# Fitting a nanobody to a site of mixed chemistry

This site asked a binder to handle several kinds of chemistry at once: helices bearing both hydrophobic and acidic side chains, a strand offering backbone hydrogen bonds, and a loop carrying an aspartate. The target was a nucleotidyltransferase family protein from the Terrabacteria group, and the binder a 125-residue nanobody. Every structure and outcome here was computed, not measured.

Target: MDVEKKLSVLSKIGKALNENNIVWAVGGSLLLYLKGKADVFQDIDIMAMEDHIKELKKILQQYGDLELPNPNVRYKTRHFLEFTIDEVDVDVMAGFVIIHKGKEYDCSLHPESITEHLLINDVYIPLQSLTEWRRYYALMGRTEKVEMIDR

Starting nanobody: QVQLVESGGGVVQTGDSLMLSCTVSGHTFSLYSMGWFRQTPRKQREFVAAISPSGLLQIYGNSVKGRFTVSRDNAKNMVYLRMNSLKPEDTAVYFCAVNRRPGLLGTGPEQYAYWGQGTQVTVSS

In silico complex, binder last:
């Protein structure tokens, strides 16, 4: 899918989230892409405050369809929502949890950790840090992602 | 073969406006996003702005949002940076750059393959 289209969808939903005072940030492969560590990304990955997830859901359902949960997939992450907005997949996580060597690591978004943003199409886009996601990918065993960050 | 030439730099006063231009030759300009970066004496290039091949999507860094506007003219193979409300902190050498792949649009200098020589902007109080 065209990167320009995906980033236009990001700016559209980001404007809506910002106007409704939702605390959120870009993470995952989209973060790596925006920070120049990856050449591709598939979905728009965003993290949100857990206590904002109900309001976020209502807002995003005005822009696209919420997919039914996959009954064959279980996550320790407390909220995982998948939307399709203008044919672009948008994944939202809140209460993000990673299992590593049998232990749960709570990697939930904290507002004080959001220290960087970009202005994309006149919309404020908050970013999680590469340092945070390096740690998360290491806990996930995603060594290829860790190497991309360290390059 | 590929050449980028920045122009429009100079010495201006705090609060002034300035427009930088960048001409791109030897490249299929309309297929690639363009970026503007700046560098101060500490020699770390700071992302300033990027613009999609169509010109419809723009990205700006934290320090310049709301004051700078990036645009392009694909017929002339030119990209522009209009800088308003200039501050002494904007003093730097400004570089234009071409993204290394069609369809990429990002803020990391490692995503850019061809760079201009730069143009000095000095903002005095």
């Amino acid at each position: 899918m065209d990167v320009e289209k995906k980033l236009s969808v990001l700016s559209k939903i980001g404007k809506a989230l910002n106007e409704n005072n939702i605390v959120w940030a870009v993470g995952g492969s989209l973060l790596l892409y925006l920070k120049g560590k990856a050449d591709v990304f598939q979905d728009i990955d965003i993290m949100a405050m857990e206590d904002h997830i109900k309001e976020l859901k209502k807002i995003l359902q005005q822009y696209g369809d919420l997919e039914l949960p996959n009954p064959n997939v279980r996550y320790k992450t407390r909220h995982f929502l998948e939307f399709t907005i203008d044919e672009v997949d948008v994944d939202v996580m809140a209460g993000f949890v990673i299992i590593h060597k049998g232990k749960e690591y709570d990697c939930s978004l904290h507002p004080e950790s959001i220290t960087e943003h970009l202005l994309i199409n006149d919309v404020y886009i908050p970013l999680q840090s590469l340092t945070e996601w390096r740690r998360y990918y290491a806990l996930m065993g995603r060594t290829e992602k860790v190497e991309m960050i360290d390059r | 073969q590929v050449q980028l030439v920045e122009s429009g730099g100079g010495v201006v006063q705090t609060g002034d406006s300035l427009m930088l231009s960048c001409t791109v030759s030897g490249h299929t300009f309309s297929l690639y996003s363009m970026g503007w970066f700046r560098q101060t004496p500490r020699k770390q290039r700071e992302f300033v702005a990027a613009i999609s091949p169509s010109g419809l999507l723009q990205i700006y860094g934290n320090s310049v949002k709301g004051r700078f506007t990036v645009s392009r003219d694909n017929a002339k193979n030119m990209v522009y940076l209009r800088m308003n409300s200039l501050k002494p902190e904007d003093t730097a050498v400004y570089f234009c750059a071409v993204n290394r792949r069609p369809g990429l649009l990002g803020t990391g200098p490692e995503q850019y393959a061809y760079w201009g020589q730069g143009t000095q902007v000095t903002v005095s109080s």

Numbering runs sequentially along each chain, not by an antibody scheme. In the starting model, CDR2 and the adjoining framework lay against the target's Glu4, Leu7 and His117 to Asn121, while CDR3 reached the stretch from Tyr33 to Asp39. A script chose the substitutions, all in the nanobody, and each candidate was compared with the baseline, the best design up to that point.

## 1. Positions 101 and 103

Arginine 101 to tyrosine with glycine 103 to asparagine, both in CDR3, was expected to weaken the complex. Arg101 had formed a salt bridge with target Asp39, which tyrosine cannot do, and Gly103 had grazed target Val3 and Tyr33. The candidate had no reliable placement, leaving the cause uncertain.

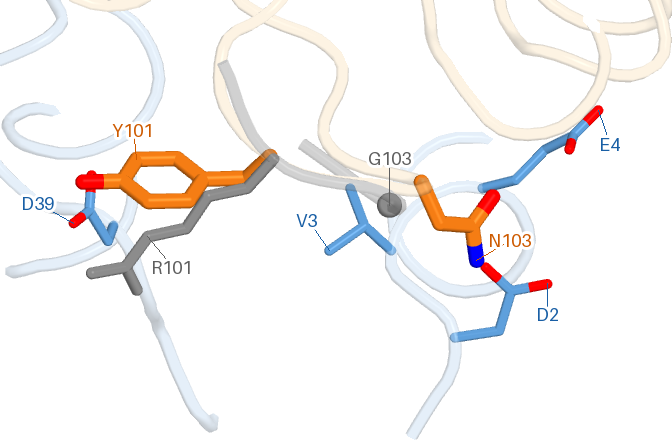
Tyr101 and Asn103, overlaid on the baseline pose near target Val3 and Asp39, with old side chains gray, new ones orange and target residues blue. Here and below, any dashes link polar atoms that lie close in one sampled model; some don't hold up in repeat predictions, and the text doesn't count them.

## 2. Positions 52 and 108

In the computational screen, serine 52 to arginine with glycine 108 to alanine was predicted to weaken binding. Ser52 in CDR2 had hydrogen-bonded to target Glu4, while Gly108 in CDR3 skimmed target Lys35 and Gly36. Arginine complements glutamate but may have been too long here; no trustworthy pose emerged to check this.

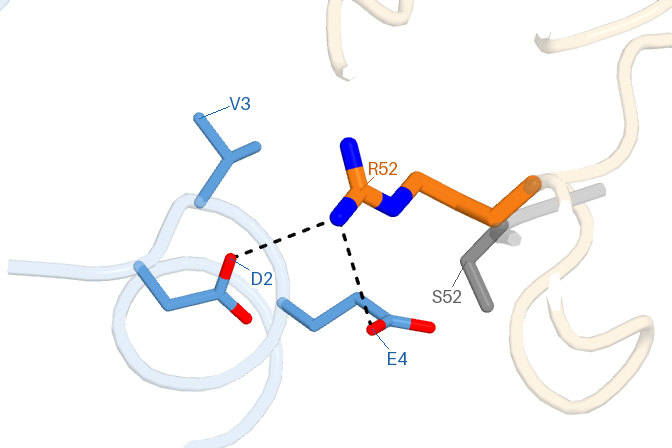
Serine 52 to arginine, beside target Asp2, Val3 and Glu4.

## 3. Positions 54 and 111

By the model's reckoning, serine 54 to isoleucine with glutamine 111 to threonine gave a weaker binder. Isoleucine lacks the hydroxyl that Ser54 offered target Glu4, and threonine has less reach than Gln111, which had rested on target Gly36 from CDR3. The new contacts could not be established.

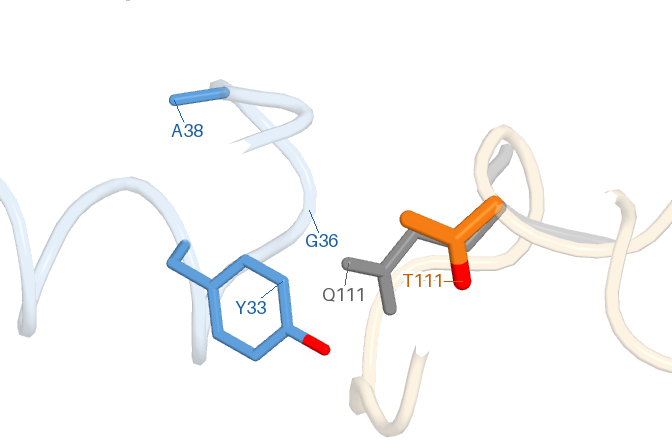
Glutamine 111 to threonine, near target Tyr33, Gly36 and Ala38.

## 4. Positions 105 and 110

Leucine 105 to tyrosine with glutamate 110 to tyrosine brought no predicted gain or loss, so the baseline stayed. Like the leucine, Tyr105 touched target Leu7 and made a backbone hydrogen bond to Tyr33. It added packing on target Val3 and Glu4 and a hydrogen bond to Glu4. Tyr110 found no stable partner where glutamate had been marginal, and framework Lys65 lost target His117 and Leu119, perhaps offsetting the additions.

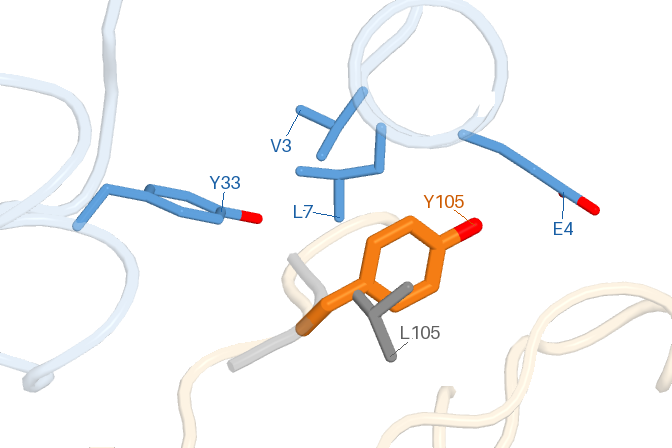
Leucine 105 to tyrosine, among target Val3, Glu4, Leu7 and Tyr33.

## 5. Positions 59 and 100

Isoleucine 59 to threonine with arginine 100 to glutamine loosened the predicted hold on the target. Ile59 had packed on target Leu118 and Ile120, a greasy surface that should suit threonine less well, and Arg100 had paired with target Asp39. Without a dependable pose, neither change could be singled out.

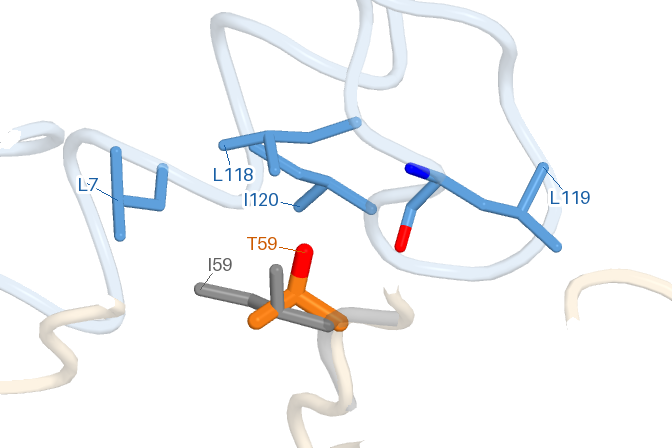
Thr59, overlaid on the baseline pose near target Leu7, Leu118 and Ile120.

## 6. Positions 58 and 104

Next to the baseline, glutamine 58 to lysine with leucine 104 to arginine was predicted to bind worse. Gln58 had bonded to target Asn121 through the main chain, and Leu104 had lain against target Tyr33 and Asp39. Arginine might have paired with that aspartate, but the model could not place this candidate convincingly.

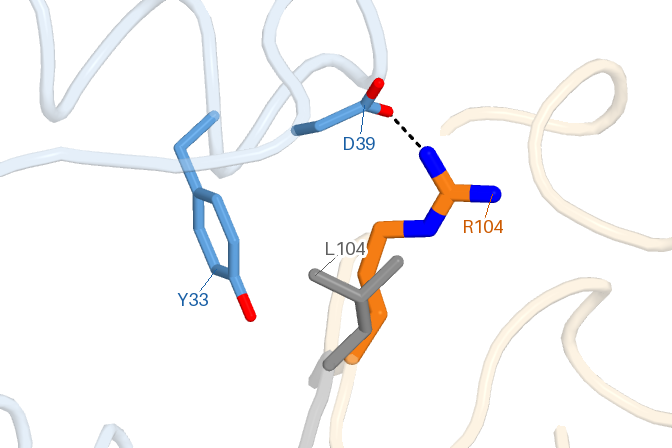
Leucine 104 to arginine, beside target Tyr33 and Asp39.

## 7. Positions 54 and 108

Serine 54 to glycine with glycine 108 to alanine was expected to weaken the complex. The pose was uncertain, and Gly108 had made only glancing contact. Both replacements of Ser54 removed its hydrogen bond donor to target Glu4, suggesting that the hydroxyl mattered, although neither was tested alone.

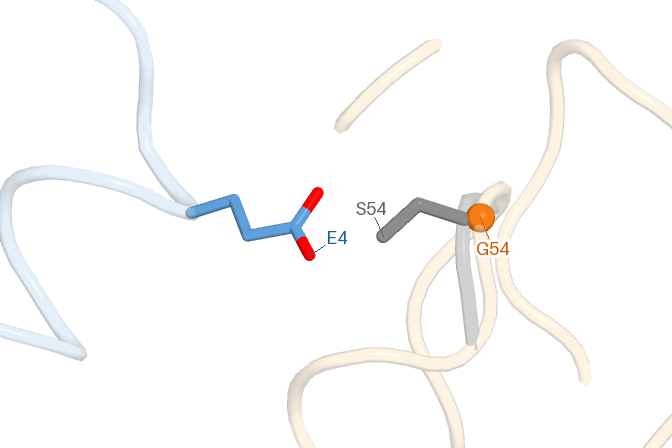
Gly54, overlaid on the baseline pose next to target Glu4.

## 8. Positions 57 and 104

The screen predicted weaker binding for leucine 57 to methionine with leucine 104 to asparagine. Leu57 had nestled against target Glu4, Leu7 and Asn121, where a more flexible chain might fit less snugly. Asparagine put a polar group where Leu104 had met target Tyr33. No credible arrangement emerged to test either idea.

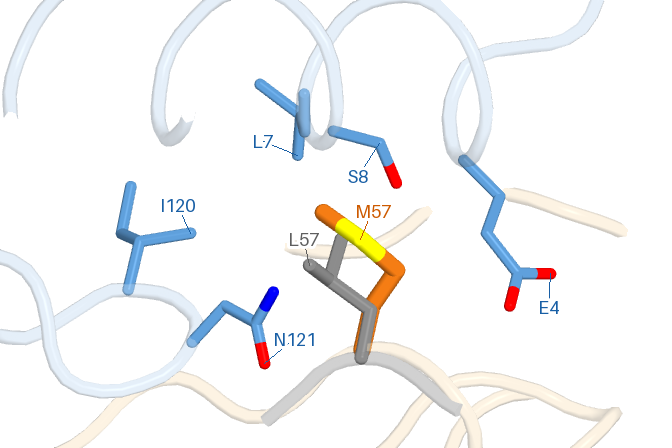
Met57, overlaid on the baseline pose among target Glu4, Leu7, Ile120 and Asn121.

## 9. Positions 58 and 101

By the model's reckoning, glutamine 58 to threonine with arginine 101 to lysine made a stronger binder, and it became the baseline. Thr58 kept the main-chain bond to target Asn121, and Lys101 kept the salt bridge to target Asp39, while Lys65 lost its contacts with the target strand. These contacts did not explain the gain, though threonine's liking for extended backbone may have helped.

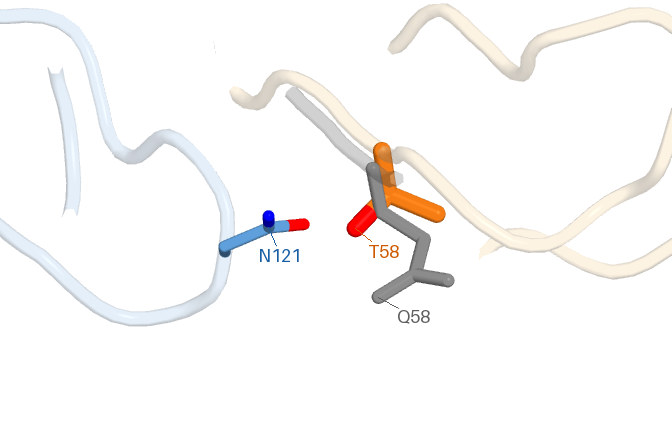
Glutamine 58 to threonine, beside target Asn121.

## 10. Positions 107 and 108

Threonine 107 to valine with glycine 108 to alanine was a keeper, predicted to bind far better. Val107 gave up threonine's side-chain hydrogen bond to the backbone of target Leu34, but retained the main-chain bond and the packing on target Leu118. Ala108 now rested on target Lys35, which glycine had only brushed. Better nonpolar packing plausibly outweighed the lost polar contacts, including a salt bridge between the nanobody's Glu110 and target Lys37. Both substitutions were carried forward.

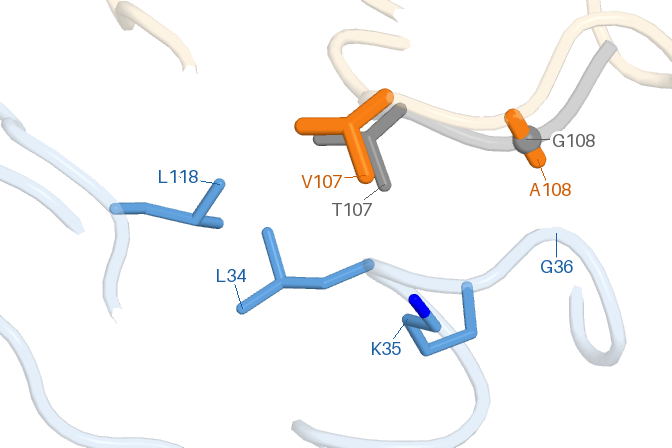
Threonine 107 to valine and glycine 108 to alanine, with target Leu34, Lys35, Gly36 and Leu118.

## 11. Positions 100 and 106

Arginine 100 to asparagine with glycine 106 to tryptophan left the predicted hold far looser. Arg100's charge pairing with target Asp39 was no longer possible, and a large ring replaced a glycine that had just reached target Leu34. Crowding was a plausible cause, but no reliable pose supported it.

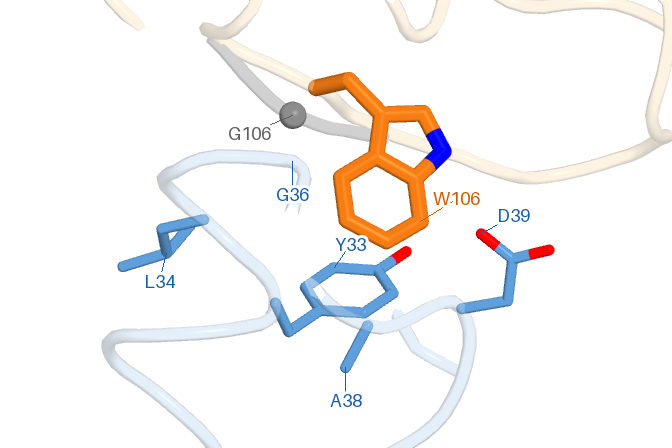
Trp106, overlaid on the baseline pose near target Tyr33, Leu34 and Gly36.

## 12. Positions 53 and 104

Against the baseline, proline 53 to isoleucine with leucine 104 to methionine was predicted to bind worse. Met104 still touched target Asp39 but lost leucine's packing on Tyr33. Ile53 made no lasting contact where proline had grazed target Glu4, and removing the proline may have relaxed CDR2.

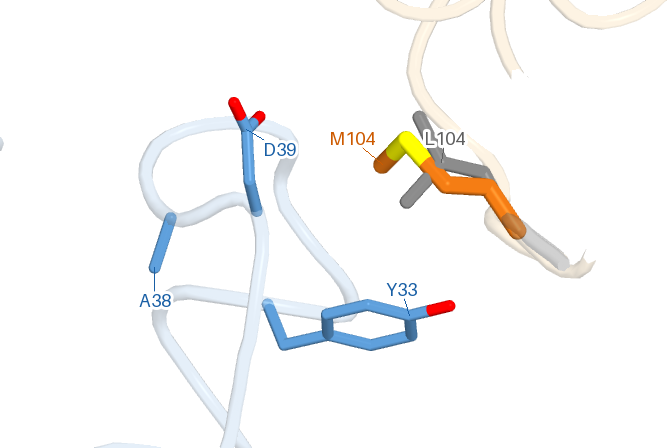
Leucine 104 to methionine, near target Tyr33, Ala38 and Asp39.

## 13. Positions 106 and 111

Glycine 106 to serine with glutamine 111 to aspartate was expected to weaken the complex. Ser106 stayed peripheral. In this baseline, Gln111 had hydrogen-bonded to the backbone of target Tyr33 and packed on Gly36; Asp111 instead brought negative charge close to target Asp39. Repulsion probably contributed, despite new contacts from the nanobody's Leu57 and Asn62.

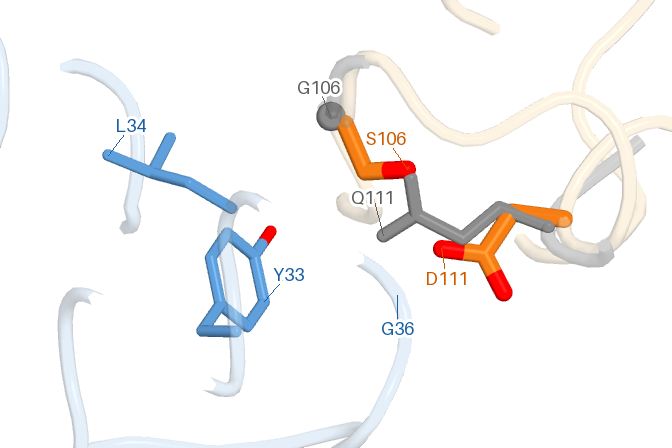
Glutamine 111 to aspartate and glycine 106 to serine, near target Tyr33, Leu34 and Gly36.

## 14. Positions 104 and 111

In the screen, leucine 104 to proline with glutamine 111 to asparagine was predicted to weaken binding greatly. Both original residues had contacted target Tyr33. Proline restricts the backbone and may have distorted CDR3, while asparagine shortens the amide's reach. The candidate's placement remained unresolved.

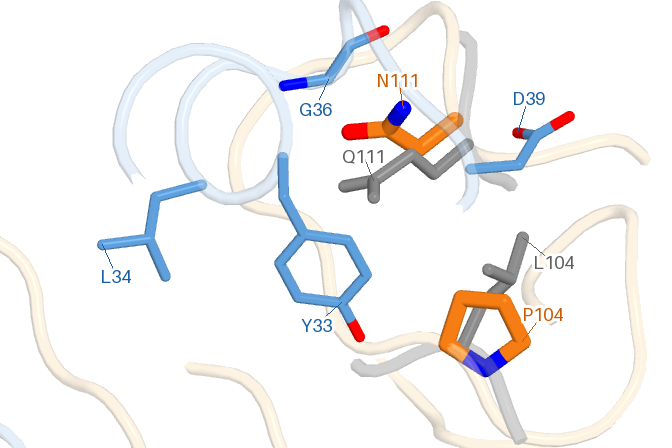
Leucine 104 to proline and glutamine 111 to asparagine, near target Tyr33, Gly36 and Asp39.

## 15. Positions 104 and 111

By the model's reckoning, leucine 104 to glycine with glutamine 111 to asparagine gave a far stronger binder, the new baseline. Both new residues only skimmed the target around Tyr33, and Arg100 and Lys101 lost their salt bridges to target Asp39. Framework Asn62, however, gained packing on target Glu116 and hydrogen bonds to the backbone and side chain of His117.

Only position 104 differed from the previous candidate, so with Asn111 present, glycine was greatly preferred to proline. Its flexibility may have let the nanobody settle against the strand. The gain over the old baseline belonged to the pair.

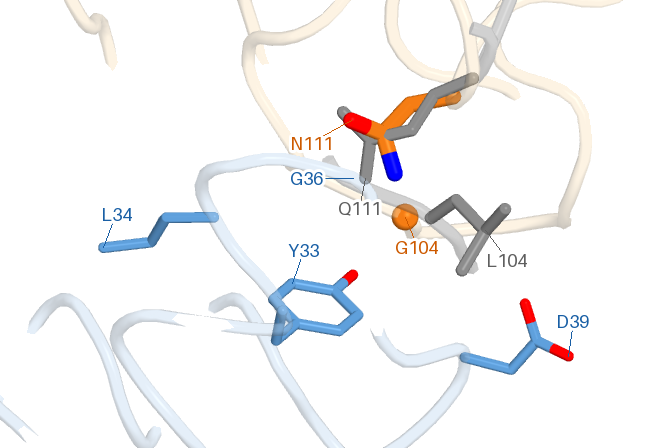
Leucine 104 to glycine and glutamine 111 to asparagine, near target Tyr33, Gly36 and Asp39.

## 16. Positions 56 and 107

Leucine 56 to isoleucine with valine 107 to threonine was dropped, its predicted binding being worse. Position 56 stayed marginal. Thr107 regained its side-chain bond to target Leu34 but lost valine's packing on Leu118, possibly a poor trade. Elsewhere, Leu57 gained target Ser8, while Asn62 and Lys101 lost packing on target Glu116 and Asp39, respectively.

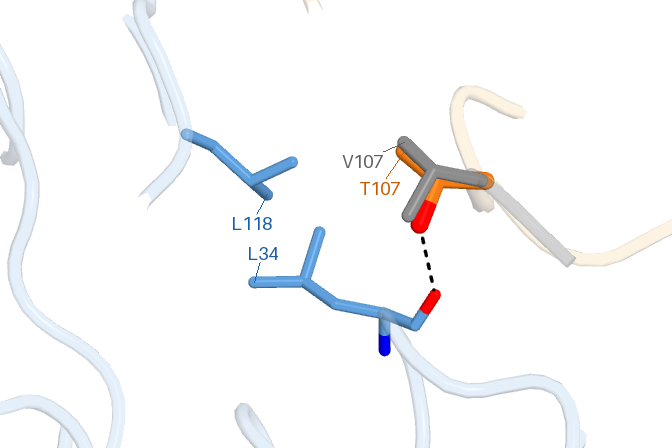
Valine 107 to threonine, between target Leu34 and Leu118.

## 17. Positions 107 and 108

Valine 107 to threonine with alanine 108 to glycine loosened the predicted hold. Thr107 again traded packing on target Leu118 for a hydrogen bond to Leu34, and Gly108 lacked the methyl that had rested on target Lys35. This reversal supported the valine and alanine pair without separating their contributions.

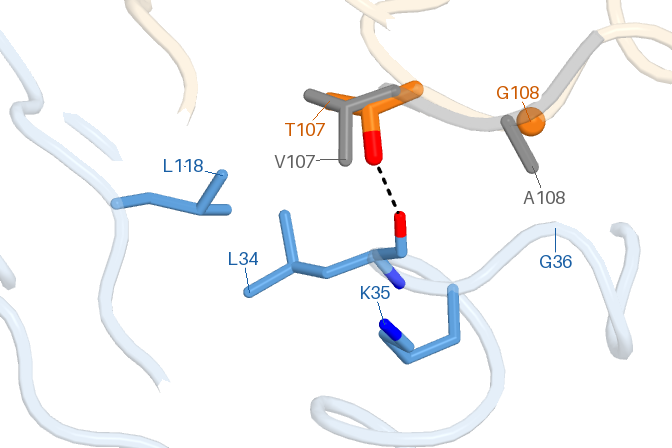
Valine 107 to threonine and alanine 108 to glycine, with target Leu34, Lys35, Gly36 and Leu118.

## What the target wanted

The best design was candidate 15, carrying Thr58, Lys101, Gly104, Val107, Ala108 and Asn111. It had a confidently modelled interface and was predicted to bind far better than the start.

Final nanobody: QVQLVESGGGVVQTGDSLMLSCTVSGHTFSLYSMGWFRQTPRKQREFVAAISPSGLLTIYGNSVKGRFTVSRDNAKNMVYLRMNSLKPEDTAVYFCAVNRKPGGLGVAPENYAYWGQGTQVTVSS

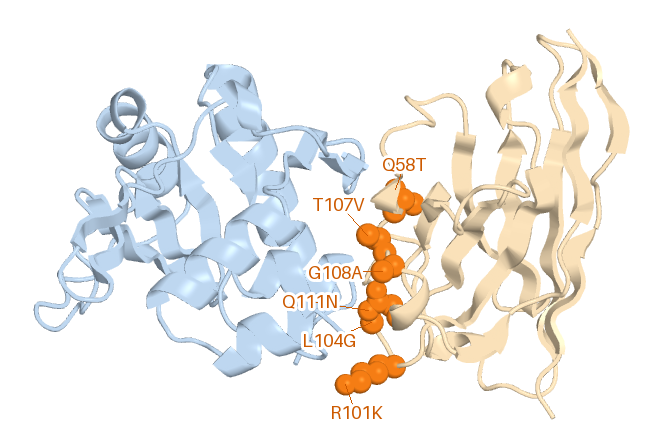
The final complex, with the target pale blue, the nanobody pale orange and the substituted side chains as orange spheres.

The predictions favored small hydroxyl side chains at nanobody positions 52 and 54, facing target Glu4. Along the target strand, they favored main-chain pairing from Thr58 and Tyr60, with the Asn62 amide bonding to His117. Nonpolar side chains at 47, 57, 59, 105 and 107 covered target Leu7, Leu118 and Ile120, and a small alanine at 108 met target Lys35. In CDR3, glycine at 104 was preferred in company with asparagine at 111, and salt bridges to target Asp39 were dispensable in that setting.

The predictions argued against proline at 104 and, more tentatively because substitutions came in pairs, against bulk at 52 or 106, loss of the hydroxyl at 54, polar residues at 59 or 107, and an acid at 111.